# Mutational analysis of a nanobody designed against a HigA antidote protein

A lone glutamate stood out among the phenylalanines, aliphatic side chains and uncharged loop residues of the binding site. The target was a bacterial addiction module antidote protein of the HigA family, and the binder was a 124-residue nanobody. No measurements entered this work; all structures and outcomes were predicted.

Target sequence: MVKNGMRPVHPGEILLEEFMKASAPPINANTLAKALEVPANRITAIIKGQRGITGDTAVRLAAFFNTTAEFWMNLQNAYDLCLAQRALPEKIRKHIEEKRGLLVSA

Starting nanobody sequence: EVQLVESGGGVVQPGRSLRLSCAASGFTFRYRDMHWVRQAPGKGLEWIGYINVDGRTKYNPSLKSLVTISRDDSTNTLYLQMNSLRAEDTAIYYCAKGKQPYGLEGGLGDIGYWGKGTLVTVSS

Residues were numbered sequentially along each chain, without an antibody numbering scheme. In the starting model, the binder's CDR1 loop met the glutamate, Glu18, and its hydrophobic neighbours. CDR2 lay against target Asn66, Thr68 and Phe71, while CDR3 reached target Phe19, Ala22 to Ala24, Phe65 and Asn66. Each round mutated the best design so far, termed the template.

## 1. Tyr102→Phe

Tyr102→Phe seemed to diminish predicted affinity sharply. The CDR3 tyrosine had rested against target Phe65, and without its hydroxyl the binder could not be placed reliably. Since phenylalanine retains the ring, that contact did not explain the loss.

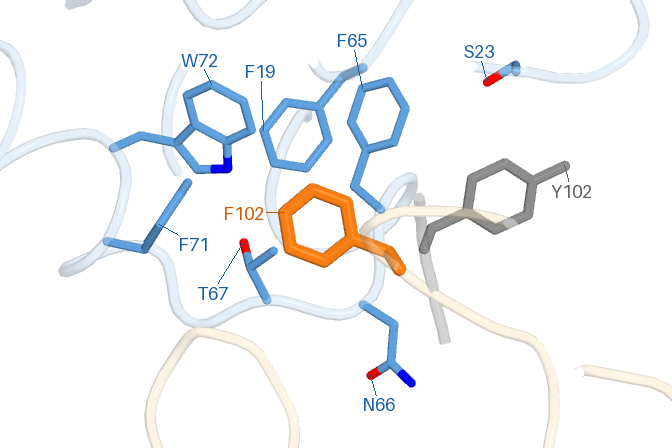
Tyr102→Phe overlaid on the template pose, with the old side chain gray, the new one orange and target residues, including Phe65 and Asn66, blue. The close-ups each come from a single predicted structure, whose polar contacts are dashed; the text counts only contacts that most of the models share.

## 2. Tyr31→His

The Tyr31→His variant fell far short of the template in predicted binding. In CDR1, Tyr31 had nestled among target Ile14, Glu18, Phe19 and Phe71. No dependable binding mode emerged with histidine, whose smaller, more polar ring probably covered this largely hydrophobic patch poorly.

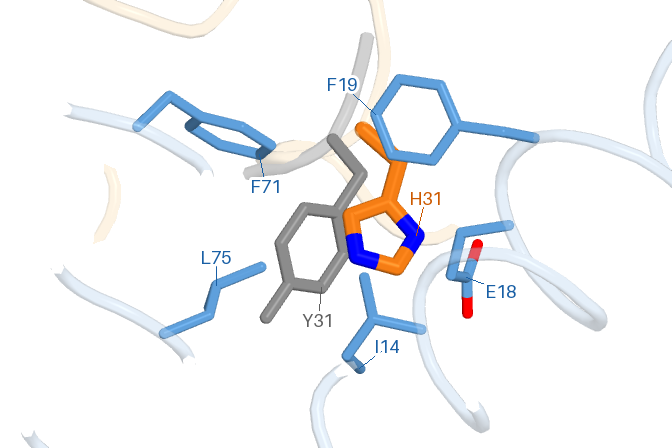
Tyr31→His overlaid on the template pose near target Ile14, Glu18, Phe19 and Phe71.

## 3. Thr28→Arg

The binder bearing Thr28→Arg was predicted to engage the target far less tightly than the template. Thr28 in CDR1 had touched and hydrogen-bonded to target Glu18. Arginine could in principle pair with that carboxylate, but the complex became uncertain, suggesting that a short side chain suited the spacing better.

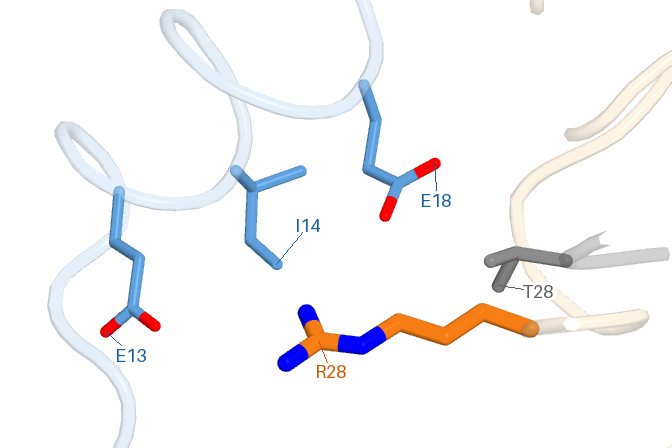
Thr28→Arg with target Glu13, Ile14 and Glu18.

## 4. Arg32→Asn, Gln100→Phe and Gly103→His

In brief, Arg32→Asn, Gln100→Phe and Gly103→His gave much worse predicted binding. Binder Arg32 had formed a salt bridge with target Glu18 and a hydrogen bond to its backbone. Gln100 had bonded to the backbone of target Ala24, and the Gly103 backbone to target Asn66. The variant had no clear placement; loss of the charge pair was a plausible cause, but was not isolated.

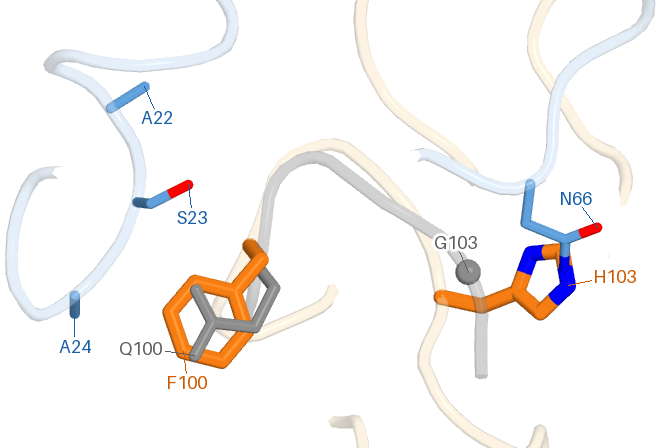
Gln100→Phe and Gly103→His overlaid on the template pose near target Ala24 and Asn66.

## 5. Tyr102→Phe, Gly103→Pro and Glu105→Phe

With Tyr102→Phe, Gly103→Pro and Glu105→Phe, predicted binding improved greatly, and the variant became the template. Binder Phe102 still met target Phe65, while Pro103 kept the backbone hydrogen bond to target Asn66 and added packing against it. Position 105 made no persistent contact before or after. Elsewhere, binder Asp54 gained contact with target Phe71.

Proline restricts backbone motion and may have set CDR3 in a suitable shape, although no single mutation could be credited. Because Tyr102→Phe alone had been harmful, its effect apparently depended on its neighbours.

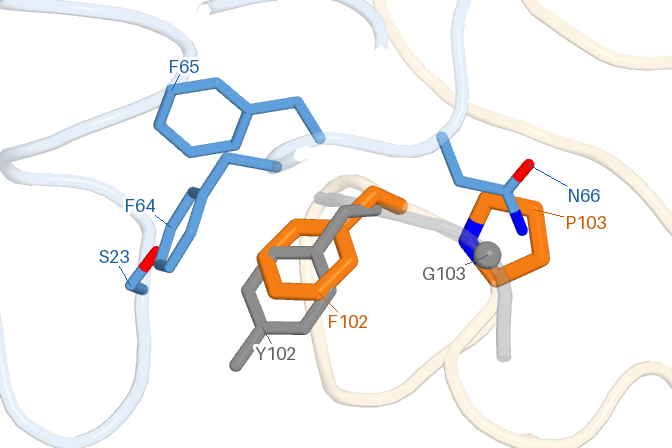
Tyr102→Phe and Gly103→Pro with target Ser23, Phe64, Phe65 and Asn66.

## 6. Asp33→Ala

Asp33→Ala appeared to enhance predicted affinity and was carried forward. Neither side chain at this CDR1 position touched the target consistently. However, binder Asn52 gained a hydrogen bond to the backbone of target Asn66, and binder Arg56 gained one to that residue's side chain. Removing a charge may therefore have let CDR2 settle differently. The hydrogen bond from binder Asp54 to target Thr68 was lost here, although it appeared in other models of this design.

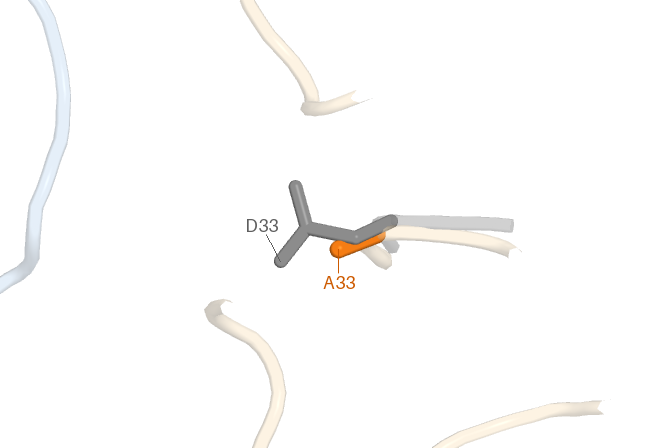
Asp33→Ala, with no target residue near enough to be drawn.

## 7. Arg30→Met, Asp54→Tyr and Pro101→Leu

The variant with Arg30→Met, Asp54→Tyr and Pro101→Leu greatly underperformed the template in modelled binding. Binder Arg30 had only grazed target Phe71, whereas Asp54 had lain against target Thr68 and Phe71, and Pro101 against target Ala22. No trustworthy complex resulted, perhaps because tyrosine crowded CDR2 or the loss of proline loosened CDR3.

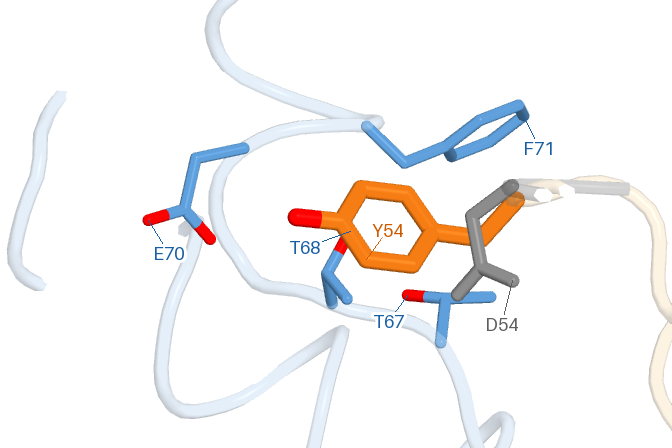
Asp54→Tyr overlaid on the template pose near target Thr68, Glu70 and Phe71.

## 8. Tyr31→Arg

The binder carrying Tyr31→Arg was expected to hold the target much less tightly than the template. The ring that had contacted target Ile14, Glu18 and Phe71 gave way to a flexible cation, and the binder's position became doubtful. Together with round 2, this suggested that hydrophobic coverage mattered more here than a possible charge pair.

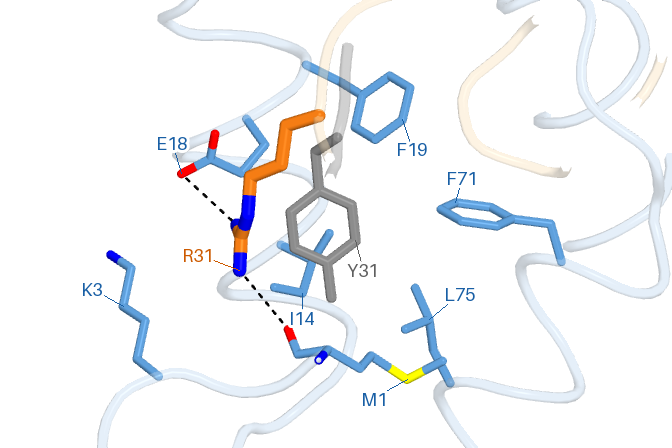
Tyr31→Arg with target Ile14, Glu18, Phe19 and Phe71.

## 9. Asn52→Phe, Val53→Phe and Phe102→Met

For Asn52→Phe, Val53→Phe and Phe102→Met, the prediction was much weaker binding. Binder Asn52 had bonded to the backbone of target Asn66, which a phenylalanine side chain cannot do. Val53 had leaned on target Phe71, and Phe102 on target Phe65. The variant's orientation was unresolved, and added bulk in CDR2 could not be separated from the lost ring in CDR3.

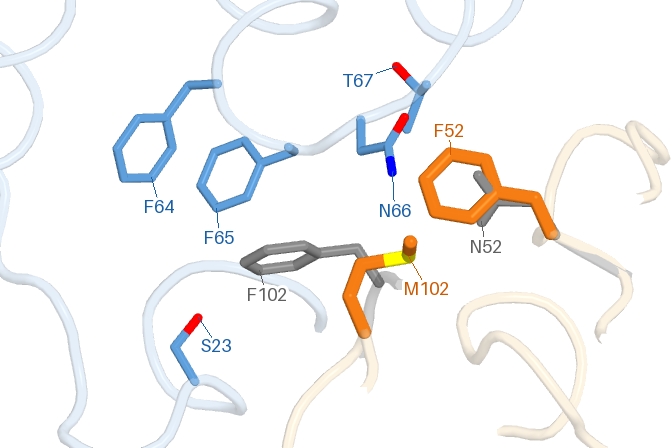
Phe102→Met and Asn52→Phe overlaid on the template pose near target Phe65, Asn66 and Thr67.

## 10. Phe102→Tyr, Pro103→Gly and Phe105→Gly

With Phe102→Tyr, Pro103→Gly and Phe105→Gly, computed binding suffered severely. The binder adopted a different pose, in which residue 102 left target Phe65 to contact Leu75 and Ala78 and hydrogen-bond to the Val9 backbone. Binder residue 103 lost its hold on target Asn66, and residue 105 still made no lasting contact. The glycines may have made CDR3 too flexible to maintain the earlier arrangement.

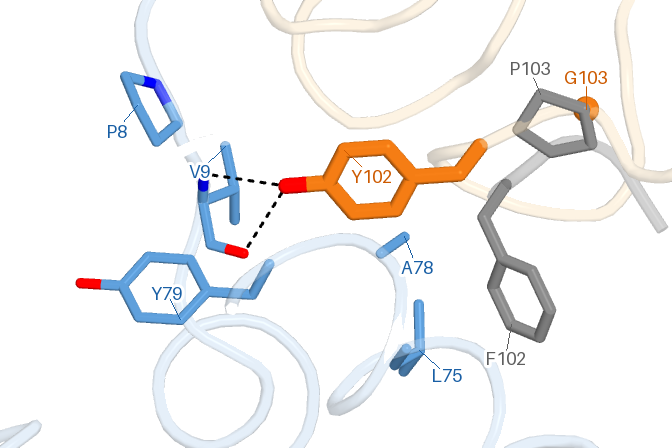
Phe102→Tyr and Pro103→Gly, with the template overlaid on the new pose near target Val9, Leu75 and Ala78.

## 11. Arg32→Phe

Arg32→Phe seemed to lower predicted affinity drastically. Phenylalanine could supply neither the salt bridge to target Glu18 nor the hydrogen bond to its backbone, and no convincing complex was found. This single mutation supported the importance of the arginine suspected in round 4.

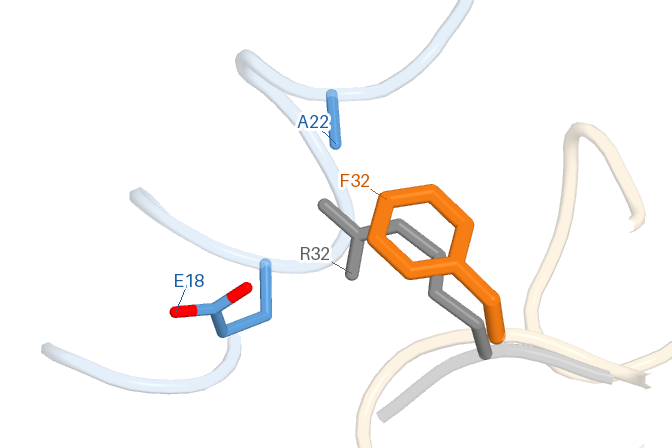
Arg32→Phe overlaid on the template pose near target Glu18 and Ala22.

## 12. Val53→Ile, Asp54→Thr and Gln100→Met

Predicted binding of the Val53→Ile, Asp54→Thr and Gln100→Met variant lagged far behind that of the template. Binder Val53 had touched target Phe71, while Asp54 and Gln100 had bonded to the target backbone at Thr68 and Ala24, respectively. The new interface was poorly defined. Methionine lacks glutamine's amide and threonine lacks aspartate's carboxylate, so lost polar contacts may have contributed.

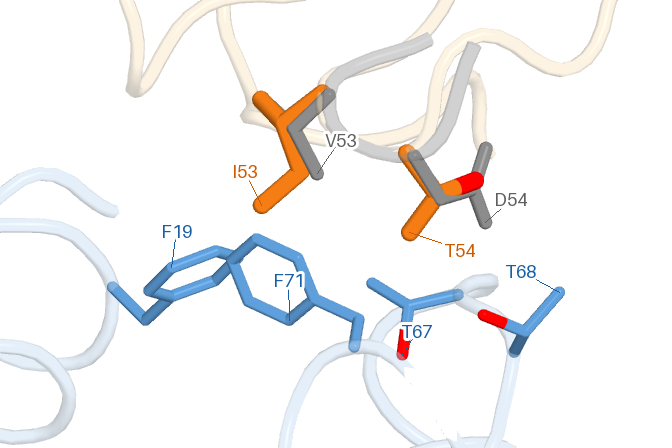
Asp54→Thr and Val53→Ile overlaid on the template pose near target Thr68 and Phe71.

## 13. Asn52→Ser

The binder bearing Asn52→Ser was modelled as engaging the target far more weakly than the template. Asn52 had hydrogen-bonded to the backbone of target Asn66, and the variant could not be positioned with confidence. Serine is also polar, but was probably too short to bridge the same gap.

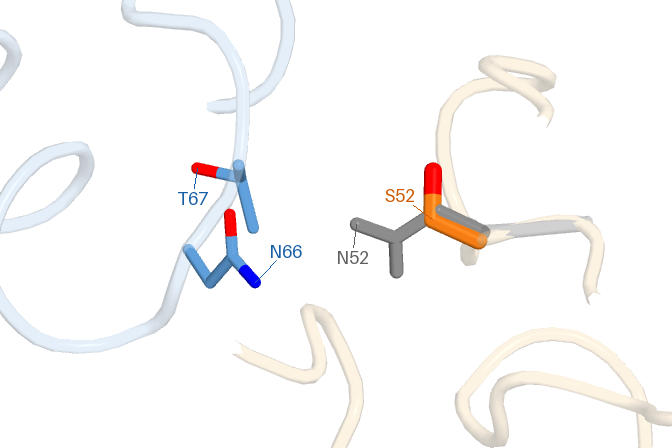
Asn52→Ser overlaid on the template pose near target Asn66 and Thr67.

## 14. Phe102→Tyr

In short, Phe102→Tyr gave much poorer predicted binding. The ring remained against target Phe65, and binder Asp54 even recovered its intermittent hydrogen bond to target Thr68, so the contacts offered no explanation. The preference seen in round 1 had reversed, possibly because the intervening mutations left the hydroxyl in a less suitable environment.

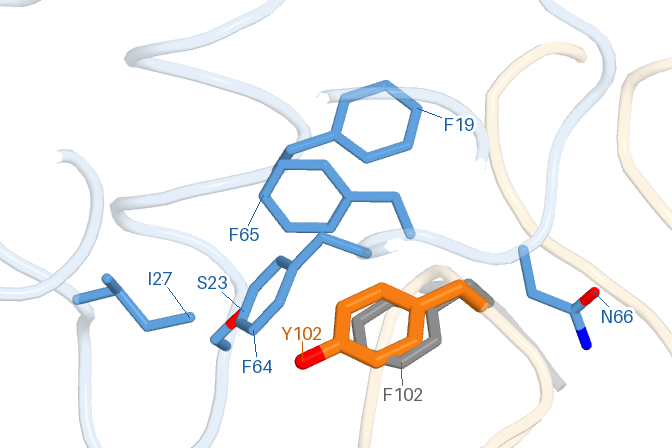
Phe102→Tyr with target Phe19, Ser23, Phe64 and Phe65.

## 15. Arg32→Leu, Arg56→Ser and Pro101→Ser

In the case of Arg32→Leu, Arg56→Ser and Pro101→Ser, predicted binding deteriorated greatly. Binder Arg32 had paired with target Glu18, Arg56 had bonded to target Asn66 while lying across Thr68, and Pro101 had touched target Ala22. The model settled on no reliable arrangement, plausibly because both long hydrogen-bond donors were gone.

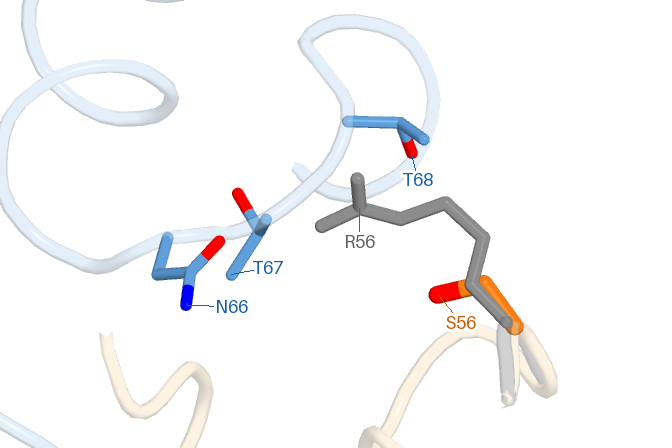
Arg56→Ser overlaid on the template pose near target Asn66, Thr67 and Thr68.

## 16. Thr28→Ser, Asp54→Thr and Arg56→Lys

Thr28→Ser, Asp54→Thr and Arg56→Lys together appeared to reduce computed affinity steeply. The original residues had made hydrogen bonds with target Glu18, Thr68 and Asn66, respectively, whereas the variant's placement was uncertain. All the replacements were polar, suggesting that exact geometry mattered. Asp54→Thr had also featured in round 12, but was never tested alone.

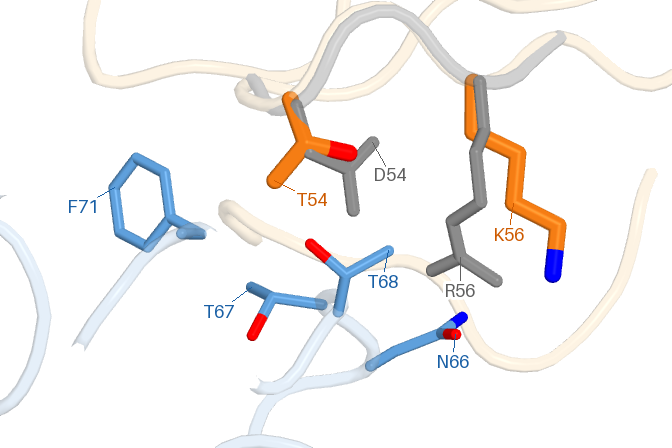
Asp54→Thr and Arg56→Lys overlaid on the template pose near target Asn66, Thr68 and Phe71.

## 17. Tyr50→Asn, Gln100→Tyr and Phe102→Val

The Tyr50→Asn, Gln100→Tyr and Phe102→Val variant trailed the template by a wide margin in predicted binding. Binder Tyr50 had merely brushed target Asn66, whereas Gln100 had touched and bonded to target Ala24, and Phe102 had met target Phe65. No well-supported pose remained. Valine may have been too small or tyrosine too bulky, but these effects were not separable.

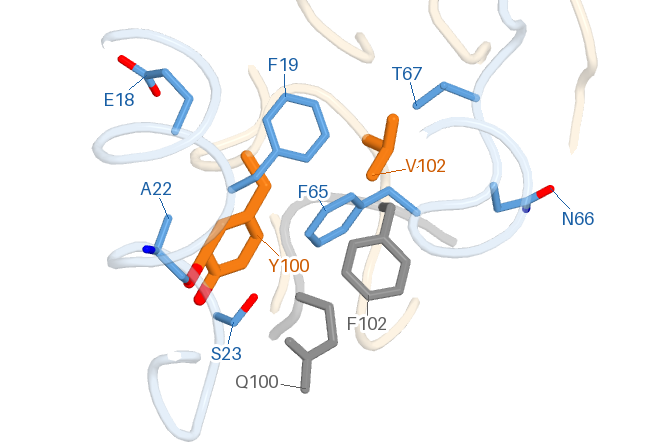
Phe102→Val and Gln100→Tyr with target Phe19, Ala22, Ser23 and Phe65.

## Final design and target preferences

The best design was that of round 6, carrying Asp33→Ala, Tyr102→Phe, Gly103→Pro and Glu105→Phe. Its interface was modelled with confidence, and its predicted binding far exceeded that of the starting nanobody.

Final sequence: EVQLVESGGGVVQPGRSLRLSCAASGFTFRYRAMHWVRQAPGKGLEWIGYINVDGRTKYNPSLKSLVTISRDDSTNTLYLQMNSLRAEDTAIYYCAKGKQPFPLFGGLGDIGYWGKGTLVTVSS

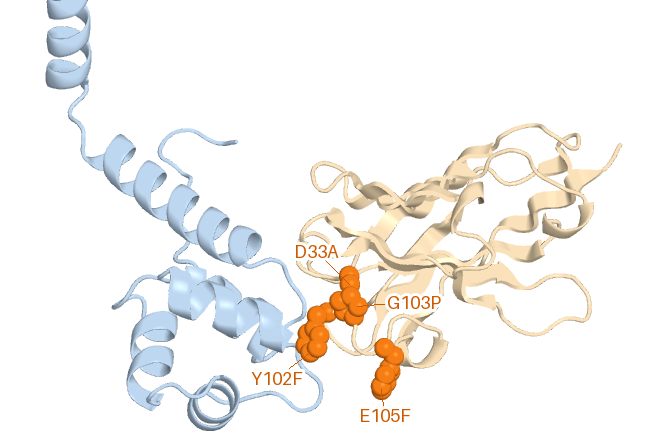
The final complex, with the target pale blue, the binder pale orange and the side chains that differ from the start shown as orange spheres.

In CDR1, the predictions favored a short hydroxyl-bearing Thr28 and a cationic Arg32 holding target Glu18, with the large ring of Tyr31 covering target Ile14 and Phe71. Alanine was preferred to aspartate at position 33, apparently for indirect reasons. In CDR2, they favored Asn52, Asp54 and Arg56 as hydrogen-bond partners for the target's Asn66 to Thr68 loop, with compact Val53 against target Phe71. In CDR3, they favored Gln100 and Pro101 beside target Ala24 and Ala22, and Phe102 with Pro103 against target Phe65 and Asn66.

Single mutations supported the choices at binder positions 28, 31, 32, 33, 52 and 102, the last only in its final context; the others rested on combined mutations. The predictions argued against replacing Arg32, adding arginine at 28 or 31, shrinking the ring at 31 or shortening Asn52 and, less directly, against bulky additions to CDR2 or a more flexible CDR3.